Side-chain substitutions in a minibinder against a bacterial core-binding domain protein

The starting design is a three-helix minibinder of 69 residues, modelled against a bacterial core-binding (CB) domain-containing protein.

Target sequence: MLLSDAAKSYEADKKIEGFSAQTLNAYRIQAKLLIDYFGNININKITTLQLKNYLAESSNSLKLSSLSHRIRFLRSLFGWLHEEDIIELNPASKTKKPRVGNGFRNSLLKEKSNI

Starting design: SQYEKDKRRVLELIFELLDNLAEPEKSAKAWQELEAIARKAEAAEGPNAEENANREEQEELNKKSGKSQ

Predicted complex (target, then binder):
């Protein structure tokens, strides 16, 4: 899925959820800036490091309030893409698949529900 | 200044959040702190801070398009 397709789908979803026109306009601006920075690439190609660089560069030119809006947008967008199973959280996750190294076949520890 | 300290702190929180997005417990406090800093900055700008931020970013987008009408 290209960034432009993801941004359009995201905006449509939030419009249906009843987001205000002001919020939708802010998100549309943020999406266009994101596409301008990365190019219209596949969303799965965006890495955590690239997002860090985008935000670090933004911080040099933006007021703190504007930087905060950009951060909120990115969290909301990538959270939504993950919820819709469009991405596997690759750009923002260093979590490896669950390992059985600490899991025993039986949960033998007695857990006390206290209080 | 306090403003510059807050901006640096936001960057540190962003990096922590991006490293830990798959682990909500690790990121929850970072988000709470980031939101507190953001709200303080918005309050200092006044009641129109959100609209001012949107205008600033629309102007950035207009410059990147290179279109003047």
């Amino acid at each position: 899925m290209l960034l432009s397709d993801a941004a359009k789908s995201y905006e449509a979803d939030k419009k249906i959820e009843g987001f205000s026109a002001q919020t939708l306009n802010a998100y549309r601006i943020q999406a266009k800036l994101l596409i301008d920075y990365f190019g219209n690439i596949n969303i799965n190609k965006i890495t955590t490091l690239q997002l860090k660089n985008y935000l670090a560069e933004s911080s040099n030119s933006l007021k703190l309030s504007s930087l905060s809006h950009r951060i909120r947008f990115l969290r909301s967008l990538f959270g939504w893409l993950h919820e819709e199973d469009i991405i596997e959280l690759n750009p923002a996750s260093k979590t490896k698949k669950p390992r059985v190294g600490n899991g025993f076949r039986n949960s033998l520890l007695k857990e006390k529900s206290n209080i | 200044s306090q403003y510059e300290k807050d901006k640096r702190r936001v960057l540190e929180l962003i990096f922590e959040l991006l490293d830990n997005l798959a682990e909500p417990e690790k990121s929850a406090k970072a988000w709470q702190e980031l939101e507190a800093i953001a709200r303080k900055a918005e309050a200092a700008e006044g009641p129109n801070a959100e609209e001012n931020a949107n205008r600033e970013e629309q102007e950035e987008l207009n410059k990147k398009s290179g279109k003047s009408q």

The binder's first helix lays hydrophobic side chains against target residues including Leu51, Leu55, Leu64 and Ile71. Its second helix meets the target's Ser65, Arg72 and Arg75, and its third runs past the target's Ser66 and Arg70 and along the helix bearing Ile29 and Leu33. All structures and effects on binding described here are computational predictions, and none has been measured. Each variant makes one substitution in the binder's parent sequence, meaning the best design up to that point.

1. Glu42 to Asp is predicted to be neutral. In the second helix, glutamate forms a salt bridge with target Arg72, whereas the shorter aspartate only grazes target Ser65 and His69. The bridge appears dispensable in this setting, and the parent sequence stays as it is.

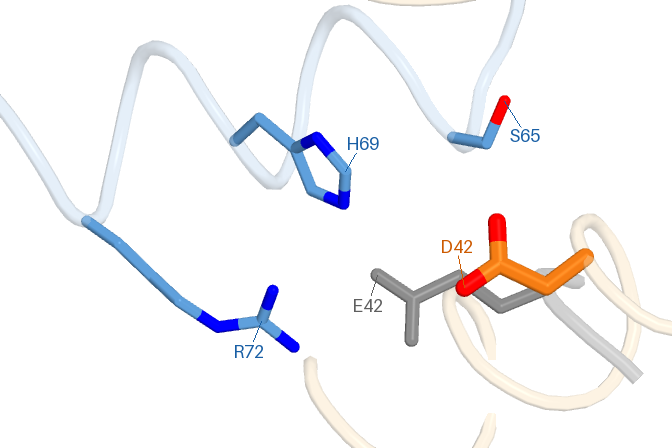
Binder Glu42 to Asp, with the old side chain in gray, the new one in orange, and target Ser65, His69 and Arg72 in blue. These views use one predicted model apiece and draw its polar contacts as dashes; the text follows the consensus of the predictions, so the two can differ.

2. Glu56 to Asp leaves predicted affinity about the same. This third-helix residue exchanges a hydrogen bond to target Ser66 for a salt bridge with target Lys63. One polar contact may compensate for the other, and the substitution is not kept.

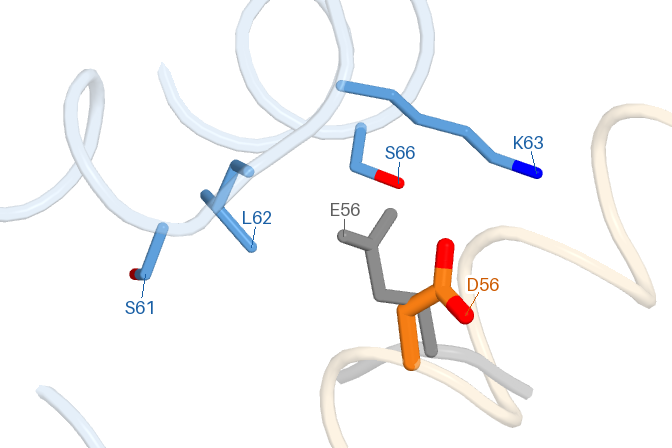
Binder Glu56 to Asp beside target Ser61, Leu62, Lys63 and Ser66.

3. Leu21 to Glu makes little difference to predicted binding. Leucine, in the loop after the first helix, rests on target Ala92; glutamate makes only marginal contact with target Lys94. The alanine contact seems to contribute little, and the parent sequence keeps leucine.

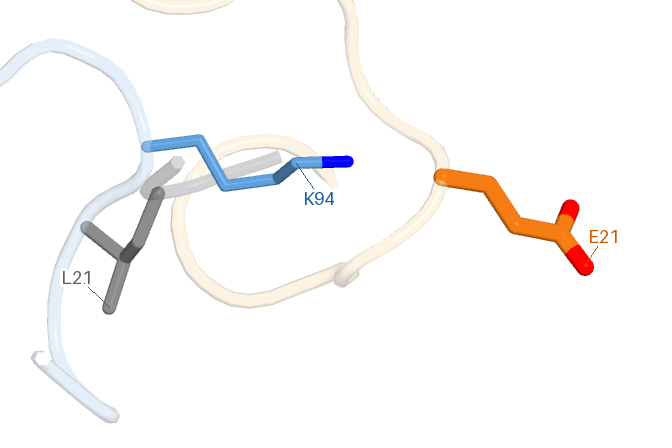
Binder Leu21 to Glu near target Lys94, with the old binder overlaid on the new pose.

4. Glu45 to Leu is predicted to impair binding and is set aside. The second-helix glutamate hydrogen-bonds to target Ser65, which a leucine side chain cannot do. That loss is a plausible cause, but the variant cannot be placed reliably on the target, so its contacts are unknown.

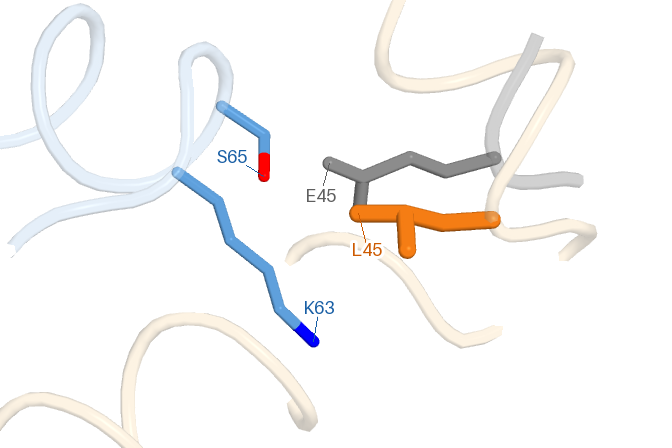
Binder Glu45 to Leu with target Lys63 and Ser65.

5. With Glu45 to Tyr, predicted affinity is again lower. The modelled arrangement is too uncertain to show whether the bond to target Ser65 survives. A bulky, neutral ring is presumably a poor replacement for a carboxylate, even with a hydroxyl attached. Glutamate stays.

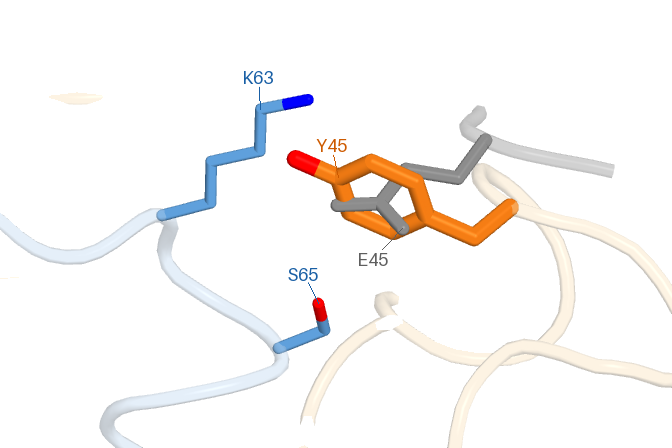
Binder Glu45 to Tyr with target Lys63 and Ser65.

6. Glu57 to Ala is predicted to improve binding greatly. In the third helix, glutamate hydrogen-bonds to target Gln30, lies against target Leu33 and pairs with target Arg70. Alanine only brushes the target's Ile29, Gln30 and Leu33, but elsewhere binder Leu17, Leu18 and Ala22 gain contacts with target Arg75, Ile71 and His82, respectively. Accommodating a long, charged side chain here may cost more than its bonds repay, and removing it may let the whole binder settle better. This variant becomes the parent sequence.

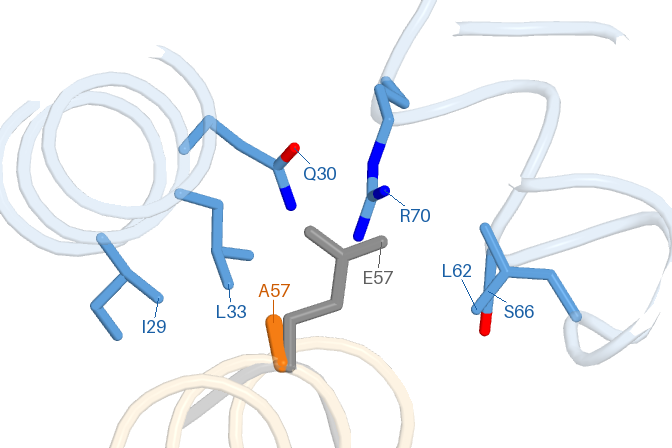
Binder Glu57 to Ala among target Ile29, Gln30, Leu33 and Arg70.

7. On changing Leu18 to Gln, the modelled interface deteriorates sharply. The first-helix leucine sits against target Leu51, Lys52 and Ile71. With glutamine the binder shifts, the new side chain meets target Leu49 and Lys52, and binder Ile14 loses target Leu67 and Ile71. A polar amide probably suits this largely nonpolar patch poorly. Leucine is retained.

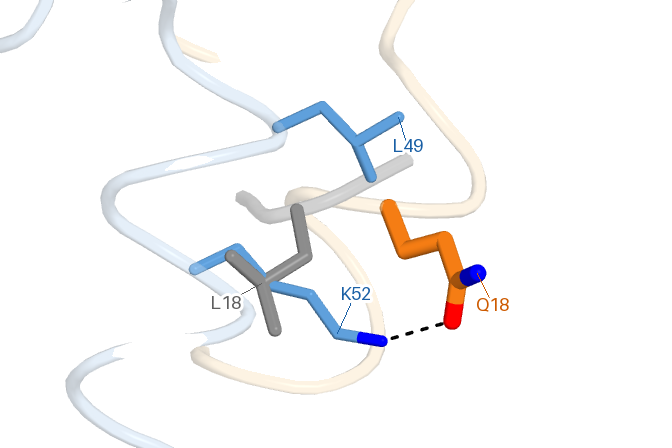
Binder Leu18 to Gln near target Leu49 and Lys52, with the old binder overlaid on the new pose.

8. Ala22 to Lys is predicted to be deleterious. The loop alanine nestles against target His82, Leu89 and Pro91, and lysine keeps only the histidine contact. This suggests that a methyl group fits the spot better than a long, charged chain. Alanine remains.

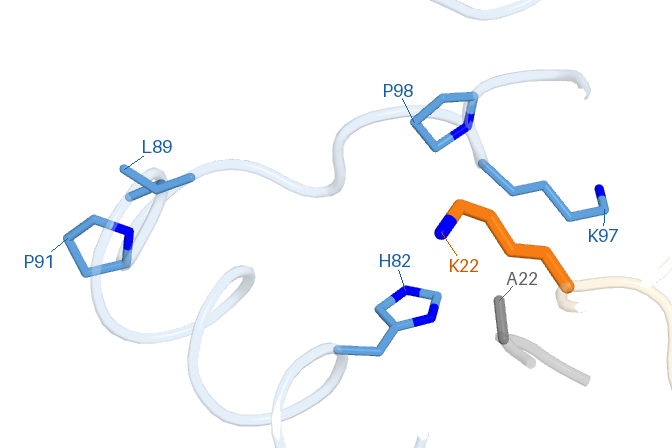
Binder Ala22 to Lys beside target His82, Leu89 and Pro91.

9. Leu34 to Val lowers predicted affinity and is dropped. Leucine reaches from the second helix to target Ser68 and Ile71, while valine scarcely meets the serine. Binder Trp31 picks up target Ile71, but binder Ile14, Leu17 and Leu18 all lose contacts. Valine seems too short to maintain the packing.

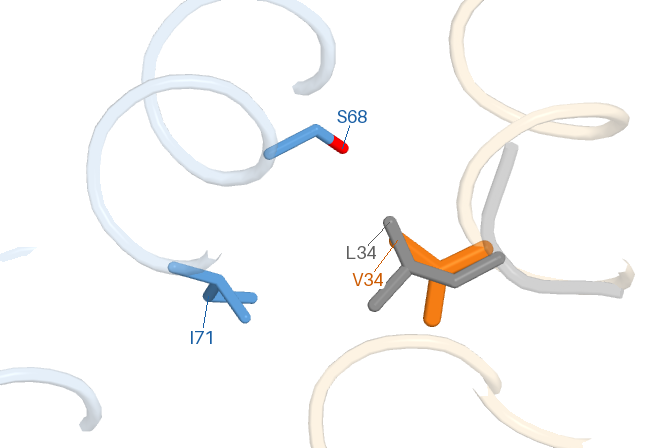
Binder Leu34 to Val facing target Ser68 and Ile71.

10. Glu45 to Gln is predicted to impair binding severely. In this parent sequence, glutamate lies against target Lys63 and forms a salt bridge with it, besides bonding to target Ser65. Glutamine preserves only the serine bond. Because the two side chains are nearly the same size, the result points to the negative charge, and glutamate is kept.

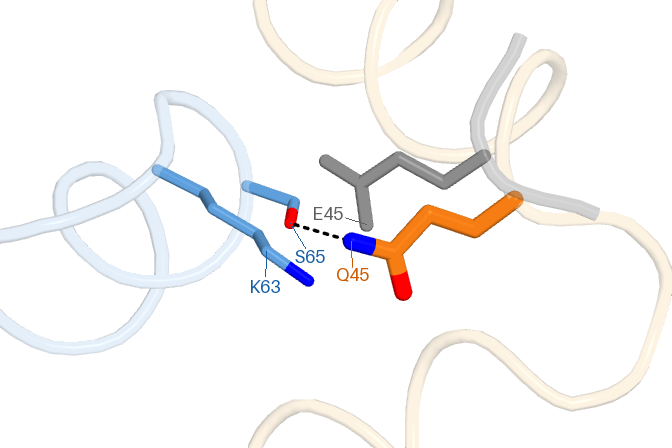
Binder Glu45 to Gln with target Lys63 and Ser65.

11. Ile14 to Val is predicted to be neutral. At this first-helix position, valine keeps isoleucine's contacts with target Leu55 and Ile71 but gives up target Leu67. The full bulk of isoleucine appears unnecessary, though the parent sequence is unchanged.

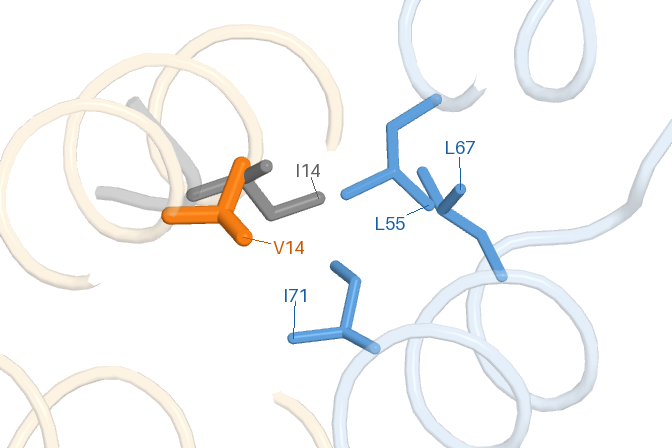
Binder Ile14 to Val facing target Leu55, Leu67 and Ile71.

12. With Leu18 to Ala, predicted affinity is far lower. Alanine still touches target Lys52 but no longer reaches target Leu51 or Ile71. The binder shifts, and its loop residues Leu21 and Ala22 lose target Arg75 and His82. Together with the glutamine variant, this implies a need for both size and hydrophobicity, so leucine stays.

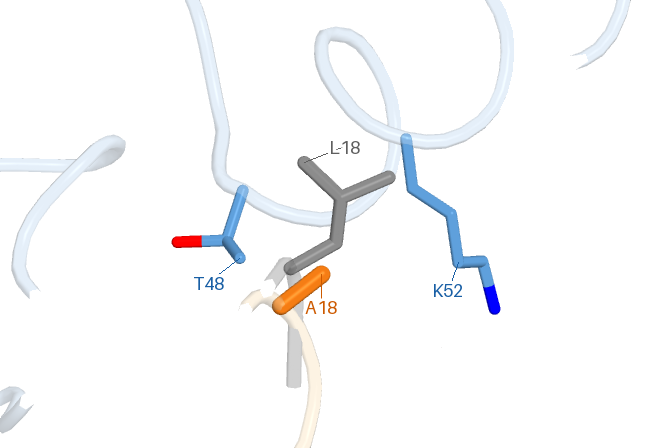
Binder Leu18 to Ala near target Thr48 and Lys52, with the old binder overlaid on the new pose.

13. On changing Glu56 to Arg, the modelled interface improves. Glutamate here pairs with target Lys63 and hydrogen-bonds to target Ser66. Arginine lies along that lysine and bonds to both Ser65 and Ser66 of the target. Its reach and multiple hydrogen-bond donors apparently outweigh the loss of the lysine's salt bridges, including the one from binder Glu45. Arg56 joins Ala57 in the parent sequence.

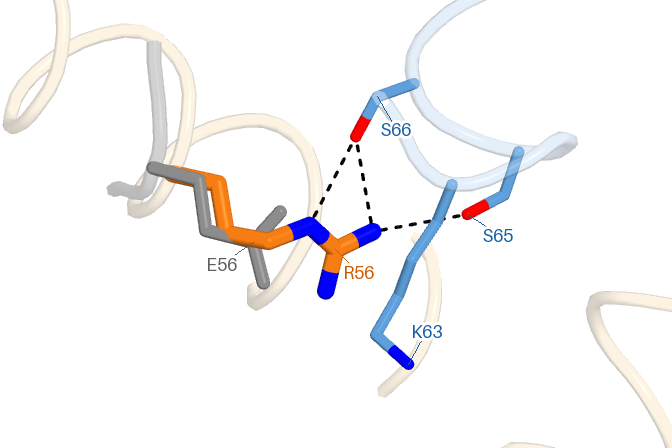
Binder Glu56 to Arg beside target Lys63, Ser65 and Ser66.

14. Leu21 to Trp is predicted to be deleterious and is not adopted. Leucine now rests on target Arg75, whereas tryptophan meets target Pro91. Binder Leu17, Leu18 and Ala22 lose their contacts with target Arg75, Ile71 and His82, suggesting that the large ring unsettles its neighbours.

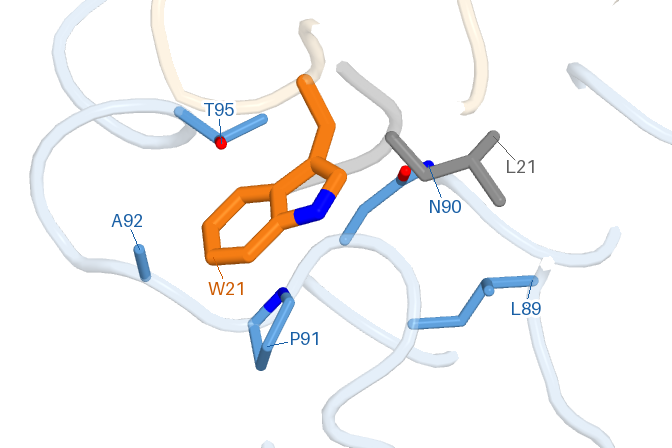
Binder Leu21 to Trp near target Leu89, Pro91 and Ala92, with the old binder overlaid on the new pose.

15. Ile14 to Gly is predicted to be beneficial. Isoleucine contacts target Leu55, Leu67 and Ile71, while glycine hardly reaches even the last of these. Binder Leu11 gains target Leu55, but other contacts disappear, including that of binder Leu18 with target Ile71. The contacts do not readily explain the gain, particularly as glycine usually destabilizes a helix. Gly14 is carried forward.

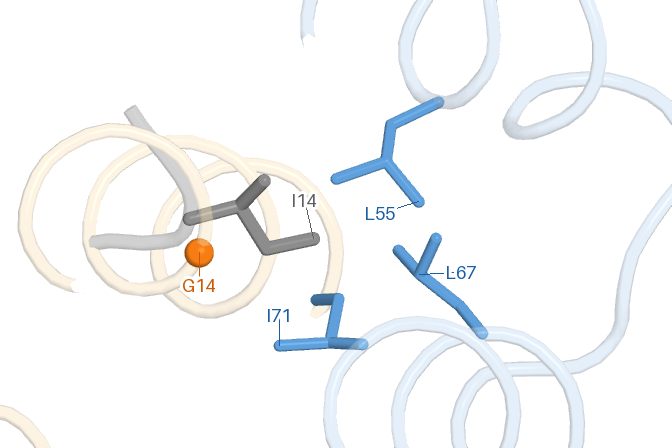
Binder Ile14 to Gly facing target Leu55, Leu67 and Ile71.

16. Ile37 to Leu leaves predicted affinity essentially unchanged. The second-helix isoleucine lies against target Leu64, and leucine touches it only lightly. Close packing at this spot seems to matter little, and isoleucine stays.

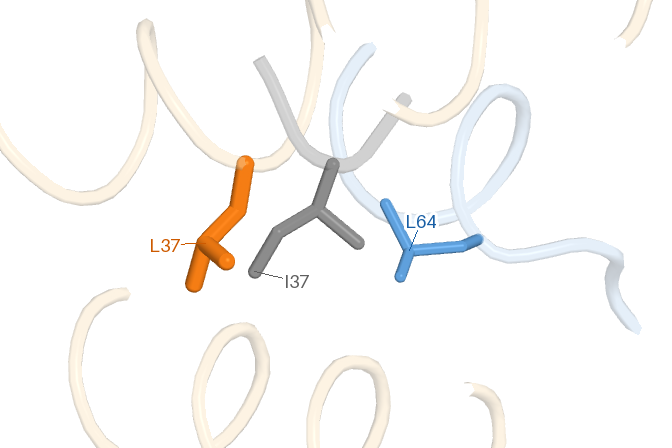
Binder Ile37 to Leu beside target Leu64.

17. Arg56 to Glu is predicted to impair binding. Glutamate keeps the hydrogen bond to target Ser66 but lacks arginine's contacts with target Lys63 and Ser65. Binder Glu45 recovers its salt bridge to the lysine, apparently without making up the difference. The reversal supports the earlier preference for arginine, which is retained.

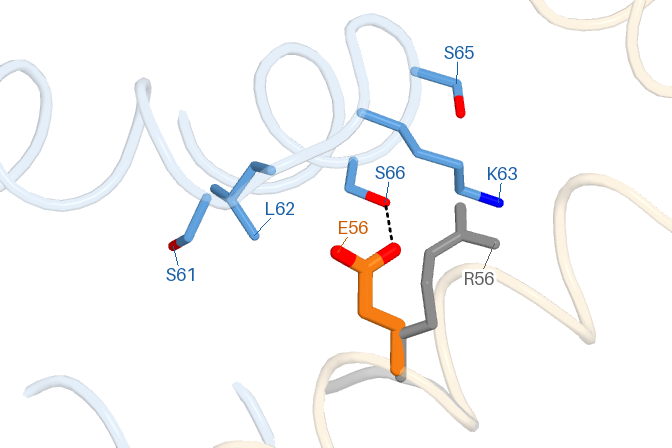
Binder Arg56 to Glu beside target Lys63, Ser65 and Ser66.

18. Leu17 to Gln is predicted to be neutral. Both side chains reach from the first helix to lie against target Arg75, and glutamine adds a hydrogen bond to it. That bond may merely offset the cost of taking an amide out of water. The parent sequence keeps leucine.

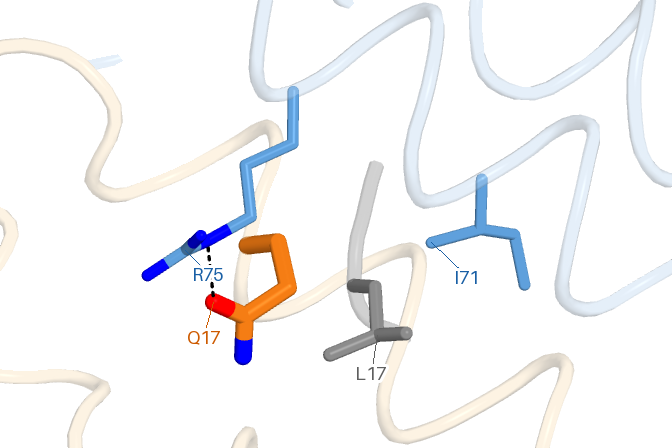
Binder Leu17 to Gln near target Ile71 and Arg75.

19. With Glu45 to Gln, now alongside binder Gly14 and Arg56, predicted affinity is lower. Glutamate's hydrogen bond to target Ser65 gives way to a glancing contact. This parent sequence has no salt bridge from that glutamate to lose, so the carboxylate probably also matters as a strong hydrogen-bond acceptor. Glutamate stays.

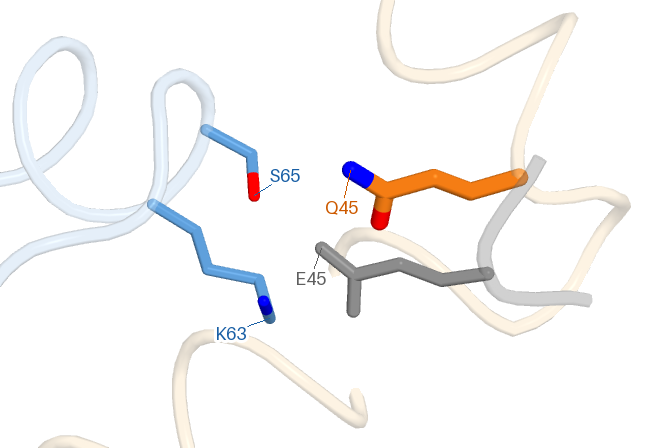
Binder Glu45 to Gln with target Lys63 and Ser65.

The best design of the series combines Ile14 to Gly, Glu56 to Arg and Glu57 to Ala. Its predicted binding is far better than that of the starting design, and its interface is modelled with confidence.

Final design: SQYEKDKRRVLELGFELLDNLAEPEKSAKAWQELEAIARKAEAAEGPNAEENANRRAQEELNKKSGKSQ

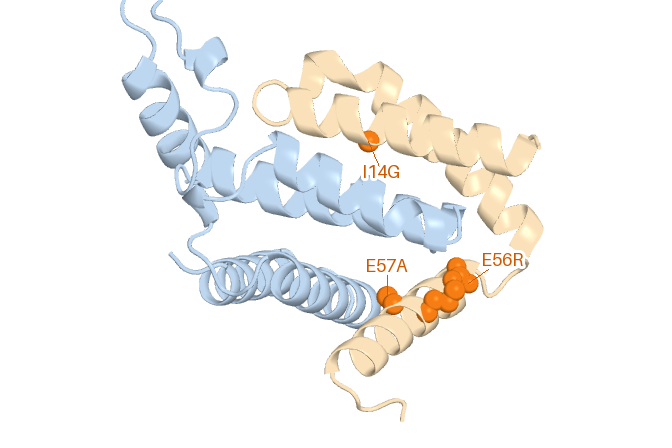
The final complex, with the target in pale blue, the binder in pale orange, and side chains that differ from the start as orange spheres.

Against this target, the predictions favor leucine at binder positions 18 and 34, the first against target Leu51 and Lys52 and the second against target Ile71. Around target Lys63, Ser65 and Ser66, they favor glutamate at binder position 45 and arginine at 56. Small residues are preferred at binder positions 14 (glycine), 22 (alanine) and especially 57, where alanine gives the largest predicted gain despite giving up polar bonds.

In the final model, binder Tyr3, Lys7, Val10 and Leu11 also cover the region around target Leu64, and binder Asp19, Glu35, Glu60 and Lys64 form salt bridges, although no variant tests these positions. Binder positions 17, 37 and 42 tolerate the substitutions tried.

The predictions argue against shortening binder Leu18 or Leu34, making Leu18 polar, removing the carboxylate of Glu45, or loading the binder's loop with tryptophan at 21 or lysine at 22.